# Tuning a minibinder against a HicB-like antitoxin

The target, a HicB-like antitoxin domain protein from Polynucleobacter: MIQYPATLMRDGDYILVTFKDVPEAITFGETEKDALEKAVEALETALSFYVEANKDFPRPSIMTSGEKMVCVLETNIYSIRQAQNSS

The starting 82-residue binder: QPPKRYRLVSVVPLRAASGGTVYALTFREVDGDDDDGEERLDVLAADRLSDLEIFAPLLRRHETDPERLSDIEDLEKWLAQQ

Computed backbone of the complex, before any changes:
Amino acid sequence: MIQYPATLMRDGDYILVTFKDVPEAITFGETEKDALEKAVEALETALSFYVEANKDFPRPSIMTSGEKMVCVLETNIYSIRQAQNSS
Amino acid sequence: QPPKRYRLVSVVPLRAASGGTVYALTFREVDGDDDDGEERLDVLAADRLSDLEIFAPLLRRHETDPERLSDIEDLEKWLAQQ
Repeated sequence: MIQYPATLMRDGDYILVTFKDVPEAITFGETEKDALEKAVEALETALSFYVEANKDFPRPSIMTSGEKMVCVLETNIYSIRQAQNSS
Repeated sequence: QPPKRYRLVSVVPLRAASGGTVYALTFREVDGDDDDGEERLDVLAADRLSDLEIFAPLLRRHETDPERLSDIEDLEKWLAQQ
């Protein structure tokens, strides 16, 4: 299990979610619950490209006020077939 | 000084472990004539491609880096052609 702090930014009817440690992973949703569920999907997929590139996962930063921790499973990261090594 | 320019070169739908849809966006540096040009990746979780039309303006309103603003503009142009 790996955790990263997520930044949630409300903009009108939507909530934008970004990760300061994994800037590639981005999503949005109409509710916090929906946005965070999609954030897991974006984060797991982004980290699968780190696996494909043979890179260490980013070190998680300390969560600050207003951020939420998002948990992902390494087994899910490794199961993503399209992001798996194509070389 | 002017920001680096990147061009959106691919948008690939992928399946997350949950079964949800994620879009992998690859940008390549414009001044590269070789295969070794710098690439940047974004991974955007969205249910369908048309949702990226909502996504791009949200990203732009919260972005200050000129290189990223250029990437977002290119994404918006790409979406308009779909």

The site includes a target helix running through Lys38, Glu41, Ala42, Thr45 and Phe49, an exposed stretch from Glu24 to Phe28, and strands bearing Met9, Asp11, Tyr14 and Leu16. The binder's third strand pairs with the backbone of target Glu24 and Ile26, and its first helix lies over target Leu16 and Phe28.

All structures and binding outcomes here are computational predictions from modelled complexes, not measurements. Replaced residues are always the binder's, and the partners they touch are the target's.

## Step 1: S18K and D47Q

In the binder's loops, Ser18 hydrogen-bonds to Glu41 and Asp47 forms a salt bridge with Lys38. Replacing both weakens the modelled interaction. The new residues only graze those partners, so the lost polar links are the likely cost.

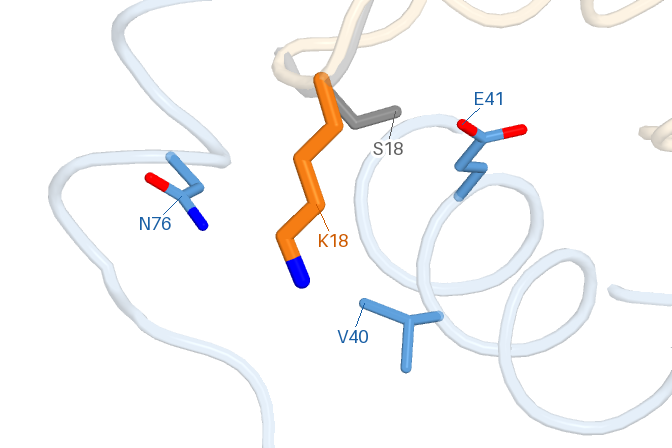
S18K near target Val40, Glu41 and Asn76, with the old side chain gray, the new one orange and target residues blue. Only one of the repeated predictions is pictured each time, with dashes for its possible hydrogen bonds; some don't hold up in repeat predictions, and the text doesn't count them.

## Step 2: L14Y and L44S

Leu14, on the first strand, rests against Phe49, while Leu44, on the third, brushes Ile26. The variant ranks far worse. The model cannot place it reliably, so there are no contacts to explain why.

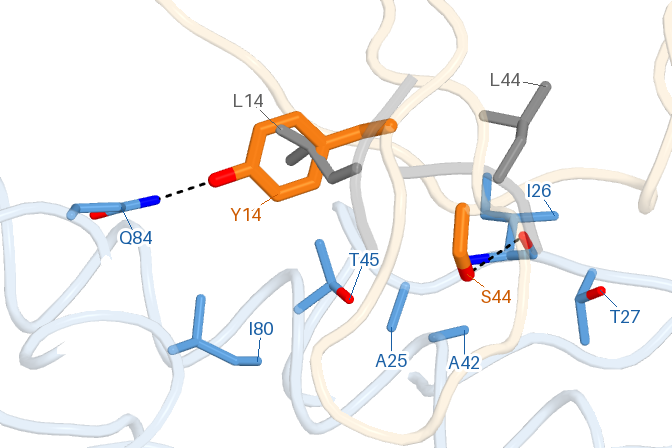
L14Y and L44S, with target Ile26, Thr27, Ile80 and Gln84.

## Step 3: G20Y and A24W

On the second strand, Gly20 skims Glu41 and Ala24 sits against Phe49. These replacements are predicted to be very damaging. Tyr20 hydrogen-bonds to Glu37 and Trp24 still meets Phe49, but binder Leu14 loses Phe49 and binder Ala17 loses Asn76. The added bulk may push the neighbouring strand away.

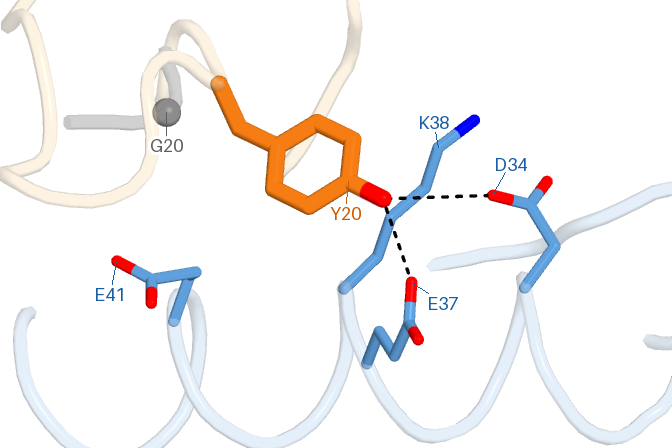
G20Y beside target Glu37, Lys38 and Glu41.

## Step 4: L44R and A45D

Leu44 hardly reaches Ile26, but Ala45 makes backbone hydrogen bonds with Ile26 and Thr27 and nestles against Lys38 and Ala42. By the model, this variant is much less likely to bind. No dependable pose emerges; Ala45's snug site may not accommodate a charged group.

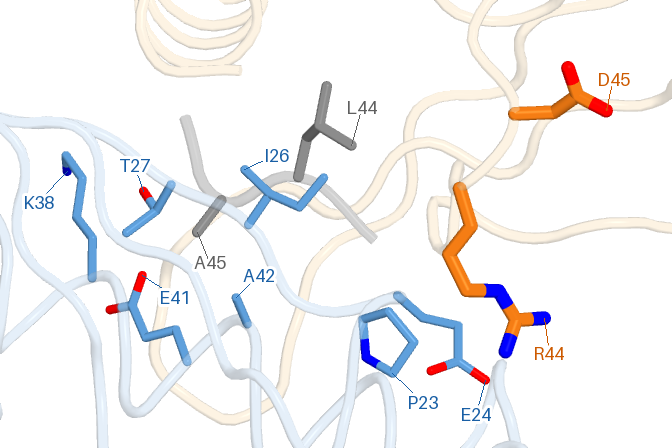
L44R and A45D laid onto the earlier pose, near target Ile26, Thr27, Lys38 and Ala42.

## Step 5: V22L and L58G

Val22, on the second strand, touches Glu41 and Thr45. Leu58, in the first helix, covers Asp11, Tyr14 and Phe28. The pair ranks worse. Leu22 additionally reaches Ala42, but Gly58 gives up most of its packing. Glycine also destabilizes helices, making it the likelier cause.

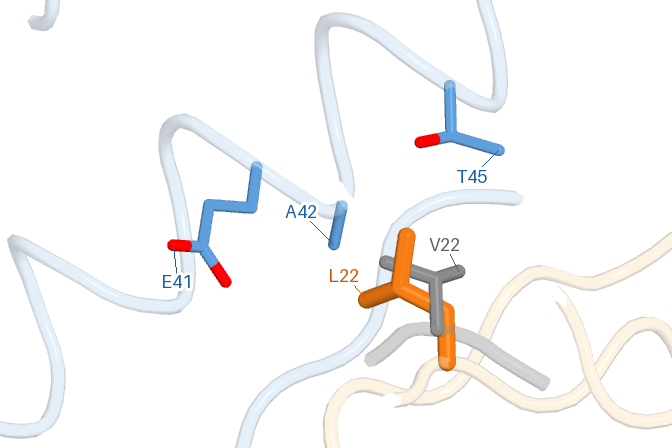
V22L against target Glu41, Ala42 and Thr45.

## Step 6: L14Y and V22E

Leu14 leans on Phe49, and Val22 on Glu41 and Thr45. The modelled interaction gets much weaker. Tyr14 keeps Phe49 and adds Gln84. Glu22 hydrogen-bonds to Thr45 and the Ala42 backbone, but sits close to Glu41, where repulsion may outweigh those gains. Tyr14 could share the blame.

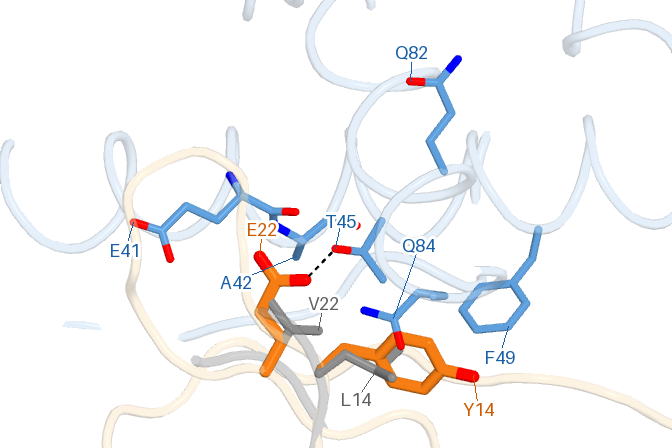
V22E and L14Y, with target Glu41, Thr45, Phe49 and Gln84.

## Step 7: L41Q and L44D

On the third strand, Leu41 contacts Phe49 and Leu44 lightly touches Ile26. This variant ranks far worse. The binder adopts another pose, in which neither new residue holds a steady contact. These polar groups probably make poor substitutes beside such greasy partners.

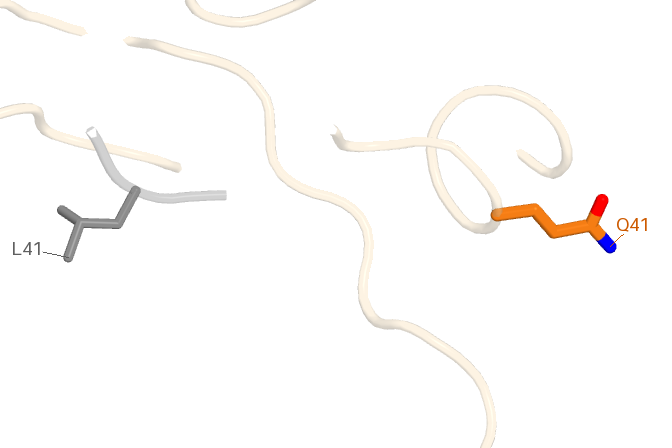
L41Q, with the old binder laid onto the new pose and no target residue close enough to draw.

## Step 8: A45D and R61M

Ala45 is tucked against Lys38 and Ala42, and Arg61, in the first helix, forms a salt bridge with Asp11. The change is predicted to be severely damaging, and the pose is uncertain. Both variants with Asp45 behave this way, which casts suspicion on it, although the salt bridge is removed here too.

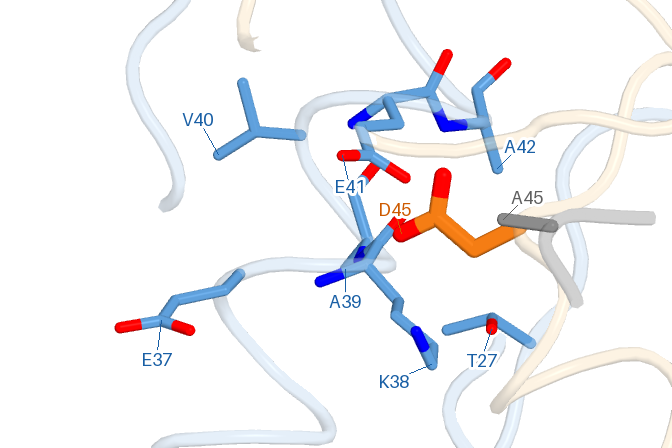
A45D laid onto the earlier pose, among target Thr27, Lys38, Glu41 and Ala42.

## Step 9: P13E and V43T

Pro13, on the first strand, has no lasting target contact. Val43 pairs with the backbone of Glu24 and Ile26 and presses on Ala42, Thr45, Ala46 and Phe49. The replacements are predicted to be tolerated, without gain, so the starting design remains the running best. Glu13 stays clear of the target. Thr43, shaped like valine, keeps the pairing and most of the packing, and hydrogen-bonds to the Glu24 and Ala42 backbone, which probably offsets its polarity.

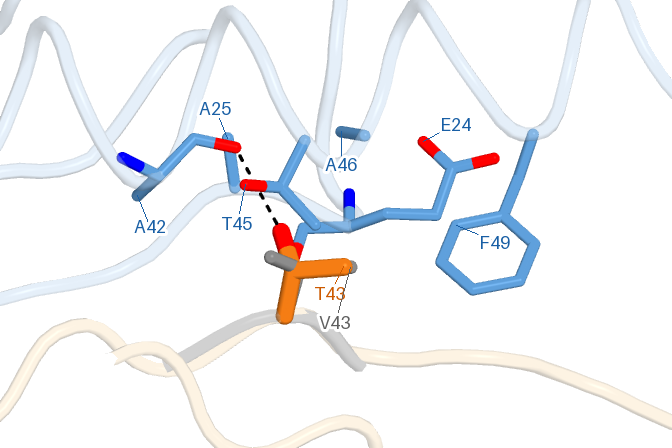
V43T among target Glu24, Ala42, Thr45, Ala46 and Phe49.

## Step 10: D42M and L44T

Both positions are on the third strand, where Asp42 just grazes Pro23, Glu24 and Ile26, and Leu44 grazes Ile26. The modelled interaction gets stronger, and this becomes the running best. Met42 packs against Ile26, while Thr44 hydrogen-bonds to Thr27 and the Ile26 backbone, although binder Ala45 loses its own bond to Ile26. Removing an acid near Glu24 may help, as may threonine's preference for strands; the contributions cannot be separated.

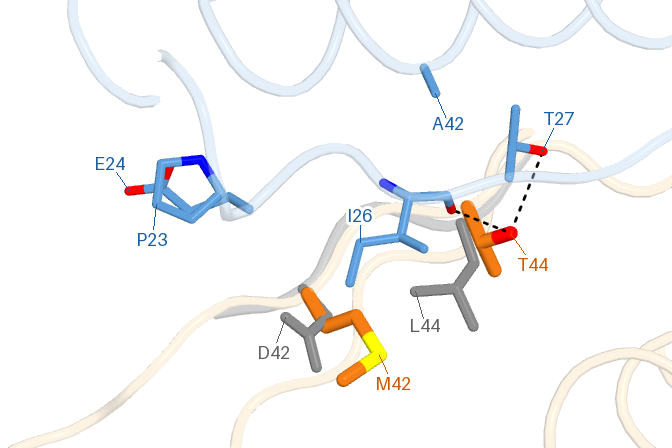
D42M and L44T beside target Glu24, Ile26 and Thr27.

## Step 11: V43D and T44Y

Val43 faces Ala42, Thr45 and Ala46, and Thr44 bonds to Ile26 and Thr27. The result ranks far below the running best. Asp43 preserves the backbone pairing but puts a charge in a largely nonpolar pocket, which is probably costly. Tyr44 trades its hydrogen bonds for contact with Phe28.

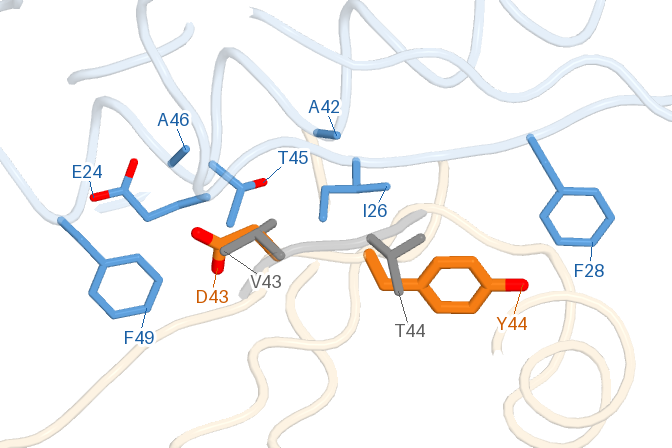
V43D and T44Y, with target Ile26, Phe28, Ala46 and Phe49.

## Step 12: A16S and M42L

Ala16, on the first strand, touches Glu41, and Met42 lies on Ile26. Predicted binding is essentially unchanged, and neither replacement is kept. Ser16 adds a hydrogen bond to Glu41 as binder Ser18 loses its packing there. Leu42 still covers Ile26, suggesting that either hydrophobic side chain serves.

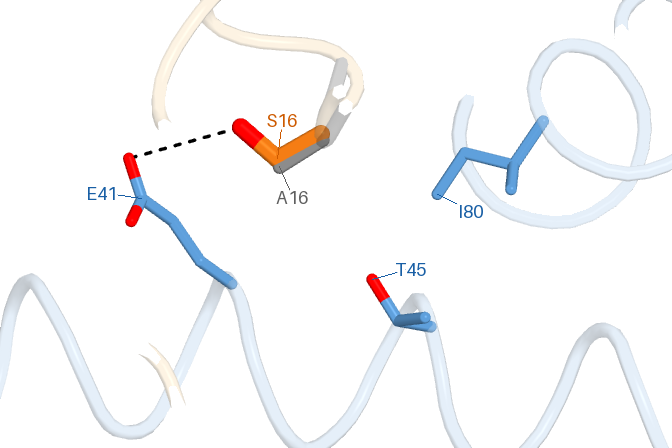
A16S near target Glu41, Thr45 and Ile80.

## Step 13: A45N and F55V

Ala45 contacts Thr27 and Lys38, while Phe55, in the first helix, spans Ile26 and Phe28. By the model, binding becomes far less likely. Val55 reaches only Phe28, and Asn45 loses the Thr27 bond. Binder Thr44 also lets go of Thr27, and binder Asp47 of Lys38. Crowding at 45 and a gap at 55 are both plausible causes.

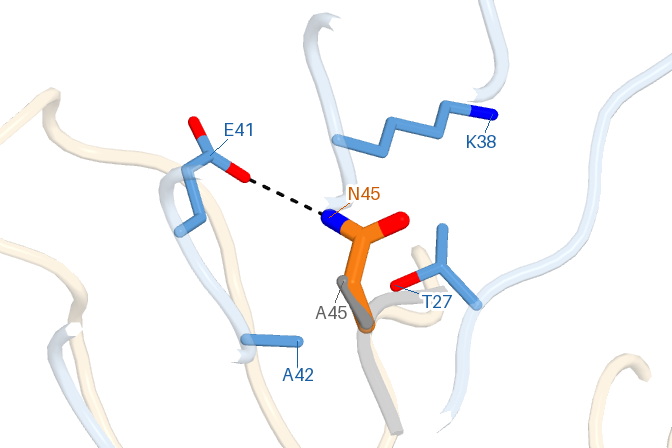
A45N among target Thr27, Lys38, Glu41 and Ala42.

## Step 14: T44V and R61K

Thr44 hydrogen-bonds to Ile26 and Thr27, and Arg61 pairs with Asp11. The variant ranks about level and is not carried forward. Lys61 retains the salt bridge. Val44 cannot make threonine's side-chain bonds, hinting that a compact, branched shape matters more here than the hydroxyl.

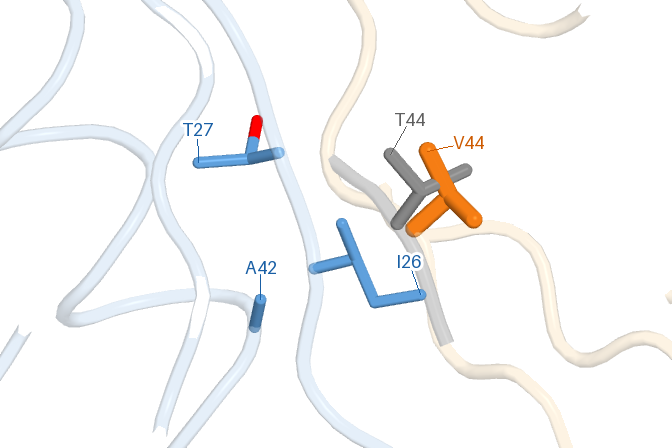
T44V beside target Ile26, Thr27 and Ala42.

## Step 15: D47R and L58A

Asp47 pairs with Lys38, and Leu58 rests on Asp11, Leu16 and Phe28. This combination is predicted to be damaging. Arg47 finds a salt bridge with Glu41 instead, but Ala58 touches only Asp11. As with glycine, a small residue at 58 probably leaves the hydrophobic patch underfilled.

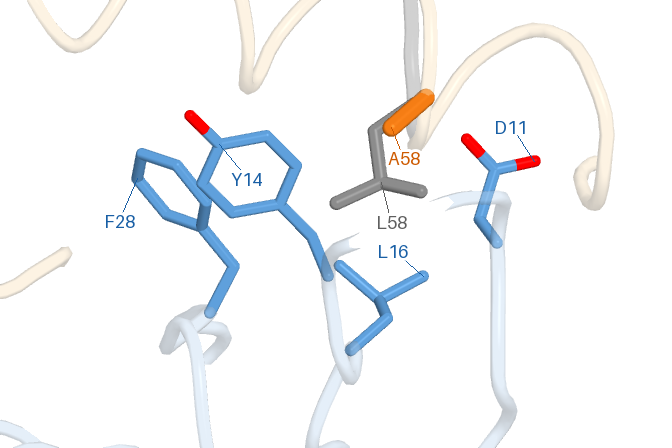
L58A with target Asp11, Tyr14, Leu16 and Phe28.

## Step 16: T44S and I54L

Thr44 links to Ile26 and Thr27, while Ile54, in the first helix, sits on Tyr14 and Phe28. The modelled interaction weakens. Ser44 keeps only the Ile26 bond, and Leu54 leaves Phe28 and scarcely meets Tyr14. Both replacements remove a branch next to the backbone, and either could loosen the fit.

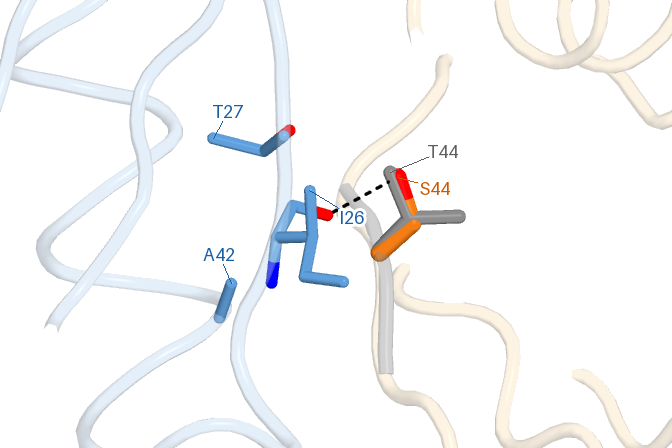
T44S beside target Ile26, Thr27 and Ala42.

## Step 17: E63T and D71Q

Neither Glu63, in a loop, nor Asp71, in the second helix, touches the target consistently. The pair is predicted to be advantageous and becomes the running best. The new residues also stay off the target, though binder Arg68 gains a hydrogen bond to the Pro23 backbone. Less negative charge facing an acidic target might help, but the contacts do not settle the reason.

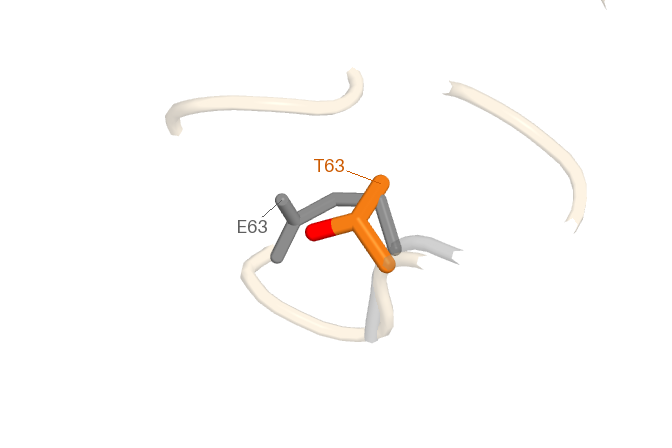
E63T, with no target residue close enough to draw.

## The resulting design

The best design overall carries D42M, L44T, E63T and D71Q: QPPKRYRLVSVVPLRAASGGTVYALTFREVDGDDDDGEERLMVTAADRLSDLEIFAPLLRRHTTDPERLSQIEDLEKWLAQQ

It ranks far better than the start, and its interface is predicted with confidence.

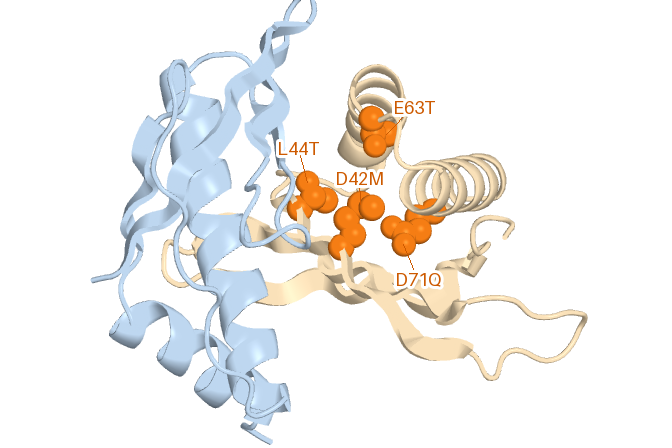
The final complex, with the target pale blue, the binder pale orange and the changed side chains as orange spheres.

## What this target wants

Because replacements came in pairs, these preferences are inferences. The predictions favor a binder strand paired with target Glu24 and Ile26, carrying methionine or leucine at 42, valine or threonine at 43 and 44, and a small alanine at 45.

They also favor hydrophobic cover on both sides of that strand. Binder Leu14, Ala24 and Leu41 surround target Phe49, while binder Ile54, Phe55 and Leu58 cover target Phe28 and its neighbours. Around the rim, the favored arrangement has binder Ser18 at target Glu41, binder Asp47 at target Lys38, and arginine or lysine at binder position 61 facing target Asp11. Shedding acids at binder positions 63 and 71 is also predicted to help.

The modelled results argue against acids at binder positions 22, 43, 44 and 45, large aromatics at 14, 20 and 24, and smaller side chains at 55 and 58.